The target is a PUL domain-containing protein from fabids, possibly a single domain of it.

Target sequence: MQDYAVLLIEKKDQEDQSQVLSAALVIVEEEILEVDSEFHVLVAIGSLMLDGLVRKIALDLDVEDIAKAAKASKDAKIAEVGVDIELLTKQS

Starting nanobody binder, numbered sequentially along the chain: QVQLQESGGGLVQPGGSLRLSCAASGDISNLLNMGWYRQSPGKQRELVATISRRGRTIHVYSVKGRFTISRENAKNAWYLQMNSLKPEDTGVYYCHAIDRELEFSWGQGTQVTVSS

Predicted starting complex, target first:
Amino acid sequence: MQDYAVLLIEKKDQEDQSQVLSAALVIVEEEILEVDSEFHVLVAIGSLMLDGLVRKIALDLDVEDIAKAAKASKDAKIAEVGVDIELLTKQS
Amino acid sequence: QVQLQESGGGLVQPGGSLRLSCAASGDISNLLNMGWYRQSPGKQRELVATISRRGRTIHVYSVKGRFTISRENAKNAWYLQMNSLKPEDTGVYYCHAIDRELEFSWGQGTQVTVSS
Repeated sequence: MQDYAVLLIEKKDQEDQSQVLSAALVIVEEEILEVDSEFHVLVAIGSLMLDGLVRKIALDLDVEDIAKAAKASKDAKIAEVGVDIELLTKQS
Repeated sequence: QVQLQESGGGLVQPGGSLRLSCAASGDISNLLNMGWYRQSPGKQRELVATISRRGRTIHVYSVKGRFTISRENAKNAWYLQMNSLKPEDTGVYYCHAIDRELEFSWGQGTQVTVSS
């Protein structure tokens, strides 16, 4: 569980960011995560999206669906990062 | 570690179709996401389509409606059906997989050429 956040941070600096982004989106959508792990994966997604090219790829990969689900979370920090990701989708 | 082998590339006229196949071997039970990338002449490698462990498919905008990714779990394979091919689809197509340890695997590539 916490291994995903650590692994994503390691891969973020070593691999093509589109591959790391694709993995992070699948992890947050399809794996069962503890709240802290889910939060950190979402933070990693937002961090990757600061790059405009990566952000366009995230839109192709339906990151808006992920933001919508995060905003609906009962956990306040997950909901807040969902808002942050949604705002990033509108900066292109 | 997962090993990937592409097949199905070739020369085709505009408007034609090709079906690419990717055969996976090794420890495939740990795969998280599978997909296809392509590299056109003079361009960087770009994502084309993905299919997740649960079967969710995503296609980039430039190929939506023309390309379809699918998979066949019994054969440890996934496919890219490419219809209505255009000259700009020319390039080397790579199958790609990501496992739960975030190890990335690539095939060697198969050439697709769309030309009259």

All structures and binding outcomes here are computed predictions, and none comes from an assay.

Step 1. How does the binder fare with R53S+R100N+L102Q?

Result: Predicted binding is far weaker, so the starting design remains the baseline. Originally, R53 in CDR2 grazes target E30, while in CDR3, R100 forms a salt bridge with target E31 and L102 packs against target L7, L8 and K11. The variant cannot be placed reliably, and no single mutation can be blamed.

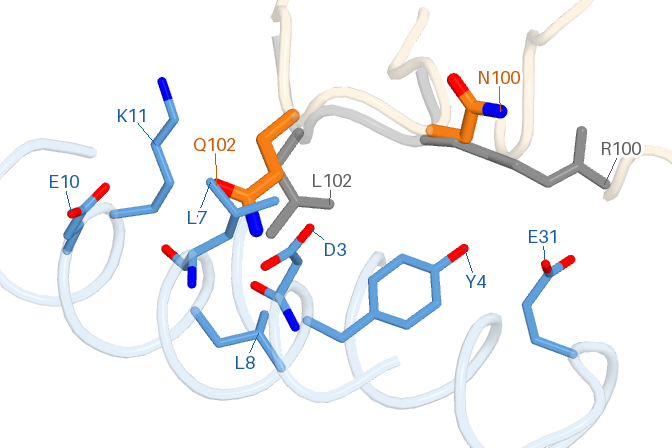
L102Q and R100N, laid onto the earlier pose near target L7, L8, K11 and E31, with old side chains gray, new ones orange and target residues blue. Dashes in these pictures mark polar contacts in a single prediction; only those that persist from model to model count as bonds in the text.

Step 2. What does N33V do in CDR1?

Result: Predicted affinity is essentially unchanged, and the baseline stays. Valine keeps the contact with target V26 but cannot make asparagine's hydrogen bond to target S22, which suggests that bond is dispensable.

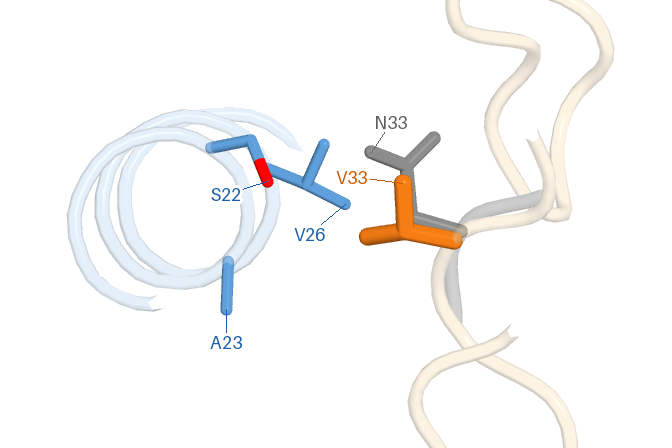
N33V beside target S22, A23 and V26.

Step 3. What follows from I58T in CDR2?

Result: The variant is superior by the score and becomes the baseline. The smaller, more polar threonine touches target L61 just as isoleucine does, and binder H96 loses a hydrogen bond to target Q19. These contacts do not explain the gain.

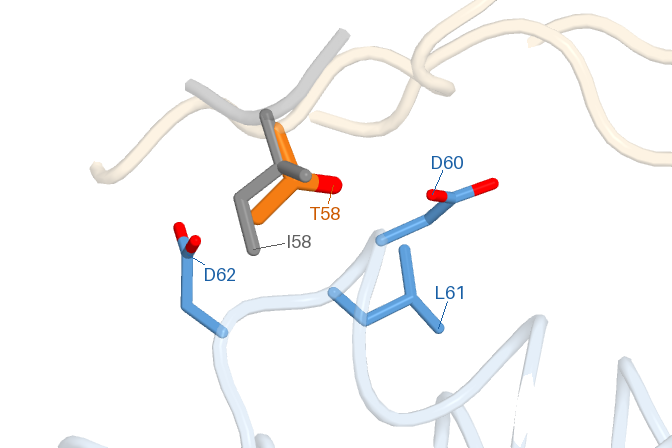
I58T beside target D60, L61 and D62.

Step 4. How does N33L+T58N compare?

Result: Predicted affinity increases, and both mutations are kept. L33 trades the hydrogen bond to target S22 for packing against S22 and V26, a reasonable role for leucine on a helix face. N58 still touches target L61, and the backbone of binder Y61 gains a hydrogen bond to target D60. Either mutation could be responsible.

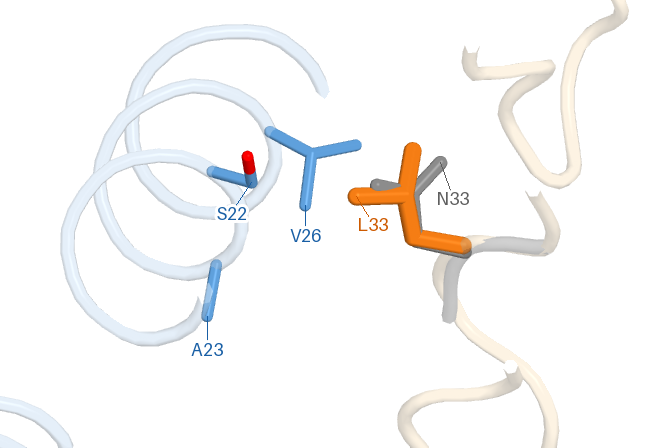
N33L beside target S22, A23 and V26.

Step 5. What is the effect of L102G in CDR3?

Result: This is a much poorer predicted binder, and it is discarded. Leucine lies against target L7, L8, K11 and I27, with a backbone hydrogen bond to K11. With glycine, no dependable binding arrangement emerges, suggesting that the leucine anchors the loop on this largely hydrophobic patch.

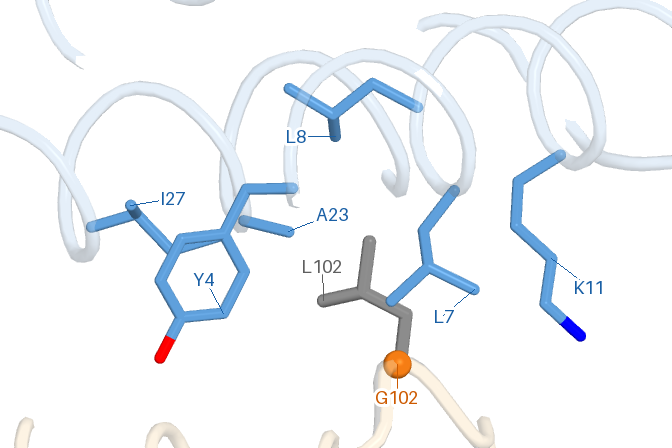
L102G near target L7, L8, K11 and I27.

Step 6. What happens with F104G in CDR3?

Result: Predicted binding is weaker, so the baseline holds. The phenylalanine ring rests on target E15 and Q19, whereas glycine makes no lasting contact. Hydrogen bonds from binder L102 to target K11 and binder Y37 to target S18 also vanish, so the ring may steady its surroundings.

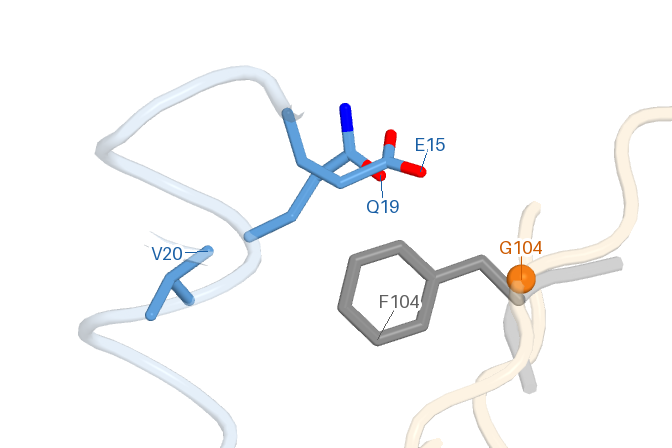
F104G near target E15, Q19 and V20.

Step 7. Where does S52T+H59Q+I98L leave the design?

Result: It is a better predicted binder, and all three mutations enter the baseline. In CDR2, T52 keeps serine's hydrogen bond to target E30 and adds packing on V26 and E30, plausibly through its extra methyl group. Q59 only brushes target D60, and L98 in CDR3 touches target A23, like their predecessors. Binder N58 also gains a hydrogen bond to the target D60 backbone, and binder L102 reaches target Y4 while losing its packing on K11. Credit cannot be divided among the three.

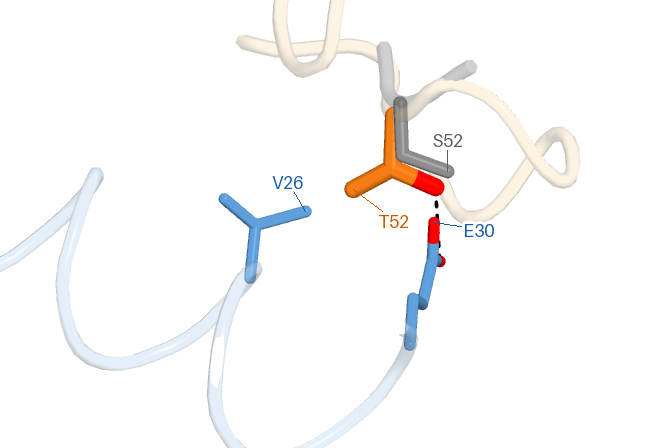
S52T beside target V26 and E30.

Step 8. What does R53Y+R54K do in CDR2?

Result: Predicted affinity decreases sharply, and neither mutation is kept. In this baseline, both arginines hydrogen-bond to the backbone of target E30, and R53 forms a salt bridge with target E31. Y53 merely packs on E30. K54 gains a salt bridge to E30 but loses the backbone hydrogen bonds, so positive charge alone seems insufficient here.

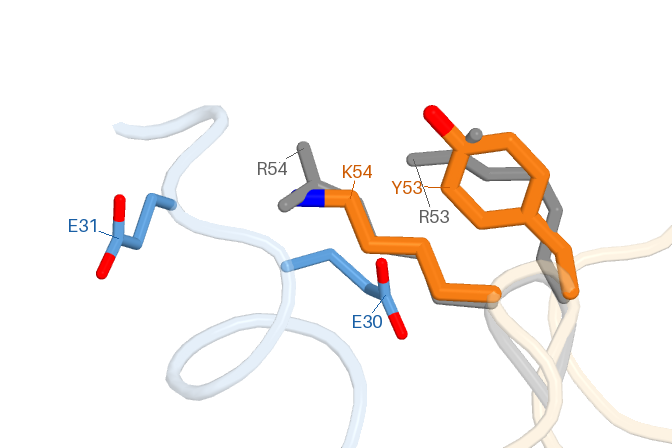
R53Y and R54K beside target E30 and E31.

Step 9. How does N58W perform?

Result: It is far inferior by the score and is dropped. Asparagine here hydrogen-bonds to target D62 and the D60 backbone. Tryptophan packs on target I57, D60 and L61 and bonds to D60, but loses the D62 bond, while binder L47 leaves target L61. Its bulk may shift the binder's position.

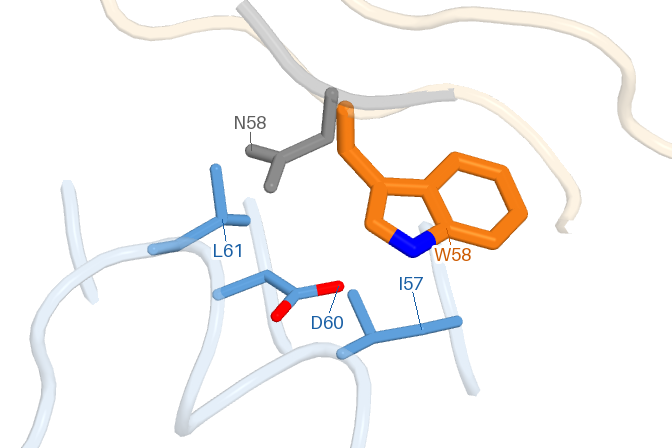
N58W near target I57, D60 and L61, with the old binder laid onto the new pose.

Step 10. What comes of L33A+R53P+R100M?

Result: Predicted binding is much weaker, leaving the baseline in place. A33 retains target V26 but loses S22, P53 has no stable contact, and M100 only skims target Q2 and Y4. Both salt bridges to target E31 disappear, and proline may distort CDR2, but the causes cannot be separated.

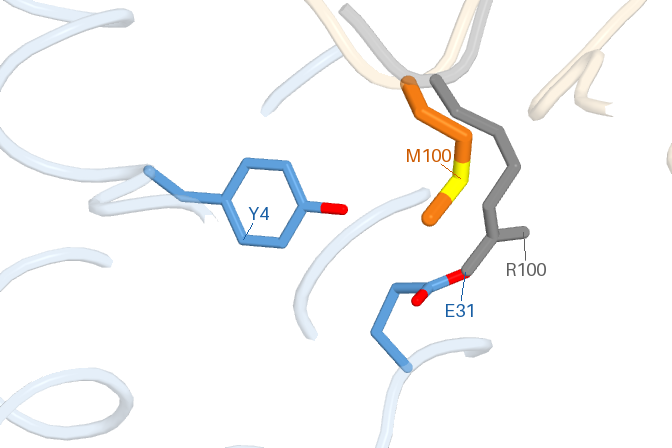
R100M near target Y4 and E31.

Step 11. How does N30S+T52S+N58T compare?

Result: Predicted affinity decreases, so the baseline stands. Position 30 in CDR1 makes no consistent contact either way. S52 keeps its hydrogen bond to target E30 but loses the packing on V26 and E30. T58 touches target L61 without asparagine's bonds to D60 and D62. Either loss could matter.

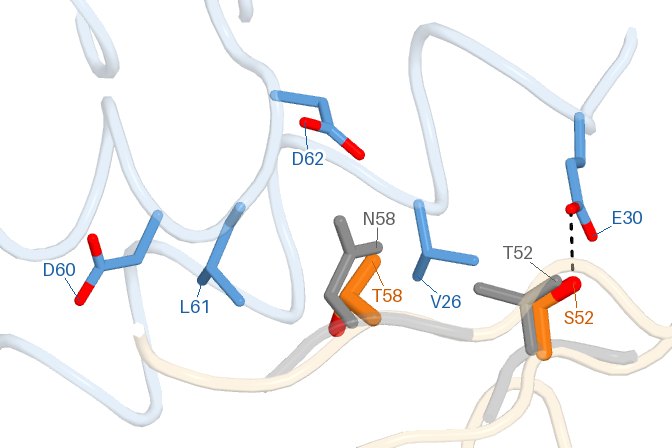
N58T and T52S near target V26, E30, D60, L61 and D62.

Step 12. What is the effect of L33V+R53Y+L102F?

Result: The variant is a far poorer predicted binder and is set aside. The mutations replace L33 on target S22 and V26, R53 on target E30 and E31, and L102 on the target's hydrophobic patch. The modelled complex is too uncertain to show what the new side chains do.

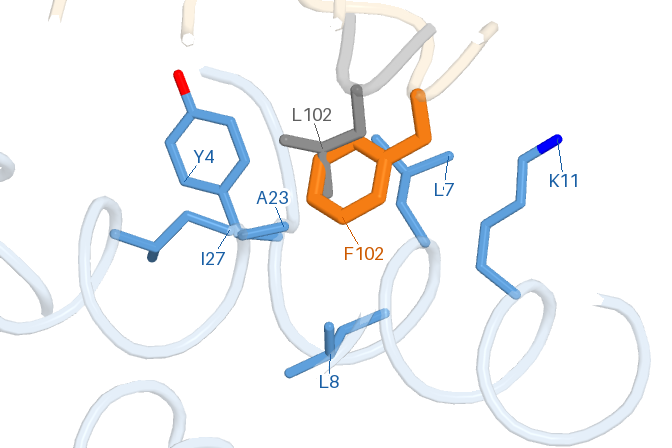
L102F near target Y4, L7, L8 and I27.

Step 13. What happens with L102W?

Result: Predicted affinity decreases greatly, and leucine stays. Tryptophan touches target Y4 and I27 but loses L7, L8 and the backbone hydrogen bond to K11. Taken with the glycine result, this suggests that the patch needs a hydrophobic side chain of the right size and shape.

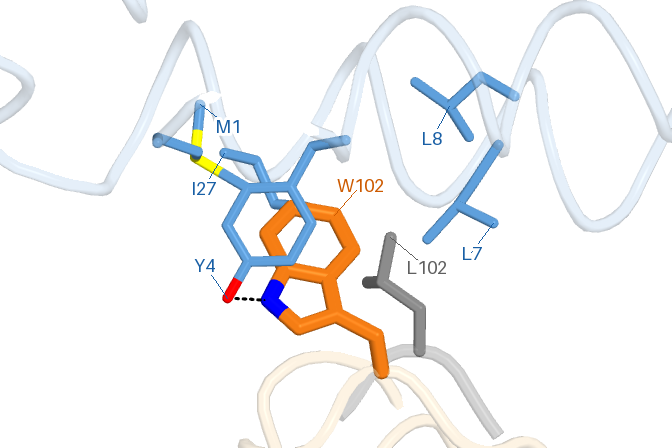
L102W near target Y4, L7, L8 and I27.

Step 14. How does R100L fare in CDR3?

Result: Predicted binding is about level, and the baseline is retained. Leucine gives up the salt bridge to target E31 but preserves the backbone hydrogen bond to target Y4. That salt bridge appears optional, perhaps because binder R53 also pairs with E31.

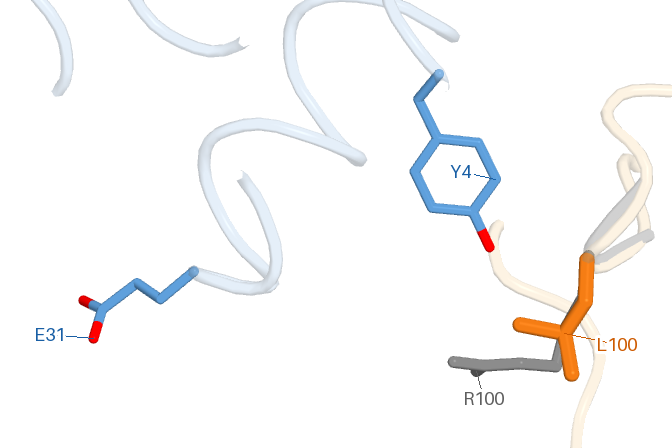
R100L near target Y4 and E31.

Step 15. What does R54Y do?

Result: The design is markedly inferior by the score, so arginine remains. Tyrosine still packs on target E30, but both hydrogen bonds to it are gone, one involving each partner's backbone. K54 lacks them too, which suggests that arginine's value lies in this bonding geometry.

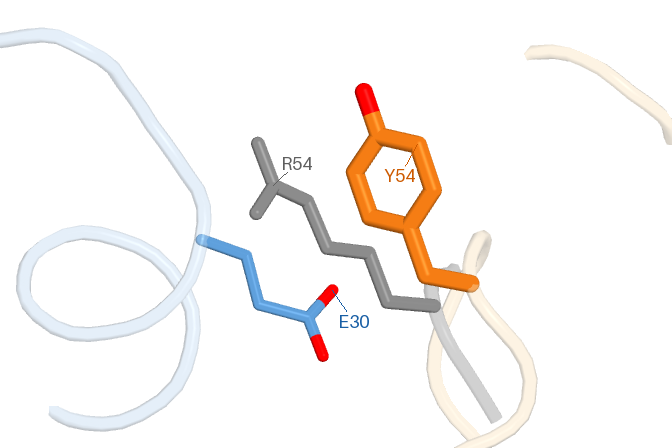
R54Y beside target E30.

Step 16. What follows from L102G+F104M?

Result: Predicted binding is far weaker, and the pair is not kept. The leucine on the target's hydrophobic patch and the ring on target Q19 are both replaced, and no trustworthy complex emerges. L102G alone does as much in step 5, so methionine's effect is unknown.

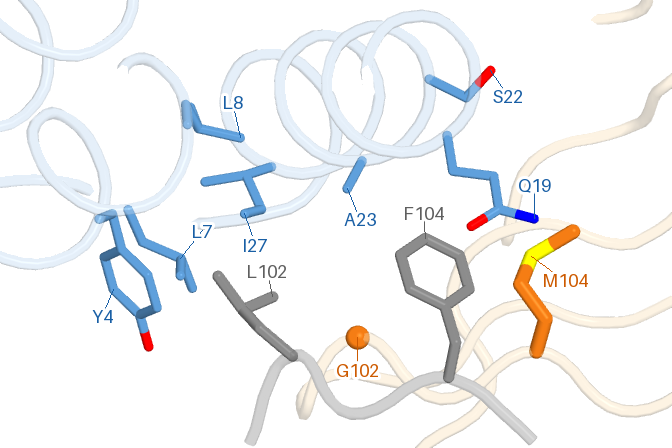
L102G and F104M near target Y4, L7, L8, Q19 and I27.

Step 17. How does L32V perform in CDR1?

Result: It is a much poorer predicted binder, and the baseline holds. Leucine packs against target E31, whereas valine only grazes V26 and E31. The shorter side chain probably lacks the reach, though this modest contact change does not fully explain so large a drop.

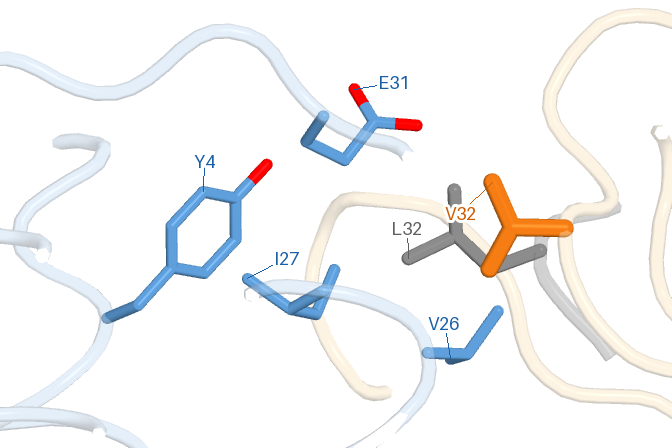
L32V near target V26, I27 and E31.

Step 18. What comes of L33V+R100N?

Result: Predicted affinity decreases steeply, and the baseline stays. V33 keeps target V26 but loses S22. N100 loses both the salt bridge to target E31 and the backbone hydrogen bond to target Y4. M100 also lacks that bond while the tolerated L100 keeps it, so it may matter, although neither mutation is isolated here.

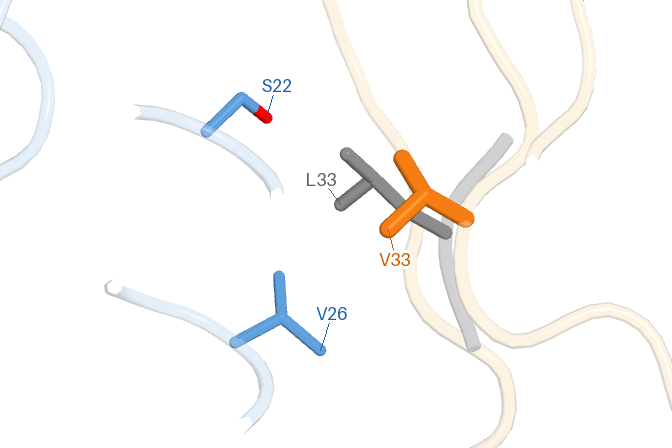
L33V beside target S22 and V26.

The best design overall comes from step 7 and carries N33L+S52T+I58N+H59Q+I98L. It is a far better predicted binder than the starting design, and its interface is modelled with confidence.

Final sequence: QVQLQESGGGLVQPGGSLRLSCAASGDISNLLLMGWYRQSPGKQRELVATITRRGRTNQVYSVKGRFTISRENAKNAWYLQMNSLKPEDTGVYYCHALDRELEFSWGQGTQVTVSS

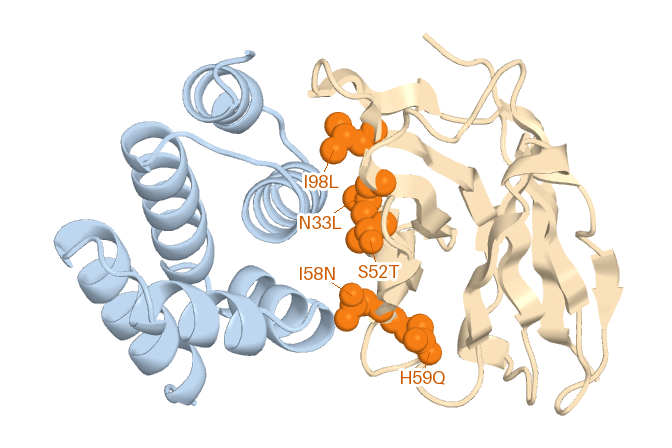
The final complex, with the target pale blue, the binder pale orange and side chains that differ from the start as orange spheres.

Against this target, the predictions favor well-fitted hydrophobic side chains on the helices: binder L102 on target Y4, L7, L8 and I27, and binder F104 on target Q19. They also favor leucine's reach at binder position 32, beside target E31. Binder L33 on target S22 and V26, and binder T52 on target V26 and E30, belong to the best design, though neither is tested alone.

At the target's acidic residues, the predictions favor precise hydrogen bonding: binder R54 at E30, probably R53 at E30 and E31, and a compact polar residue such as N58 near D60 and D62. Binder R56 forms salt bridges with target E29, D62 and D65, and binder E103 with target K11, but neither is varied. Binder position 100 tolerates leucine in place of arginine.

The changes to avoid, by these predictions, are glycine at binder positions 102 or 104, tryptophan at 58 or 102, valine at 32, and replacements at 54 that give up the hydrogen bonds to target E30.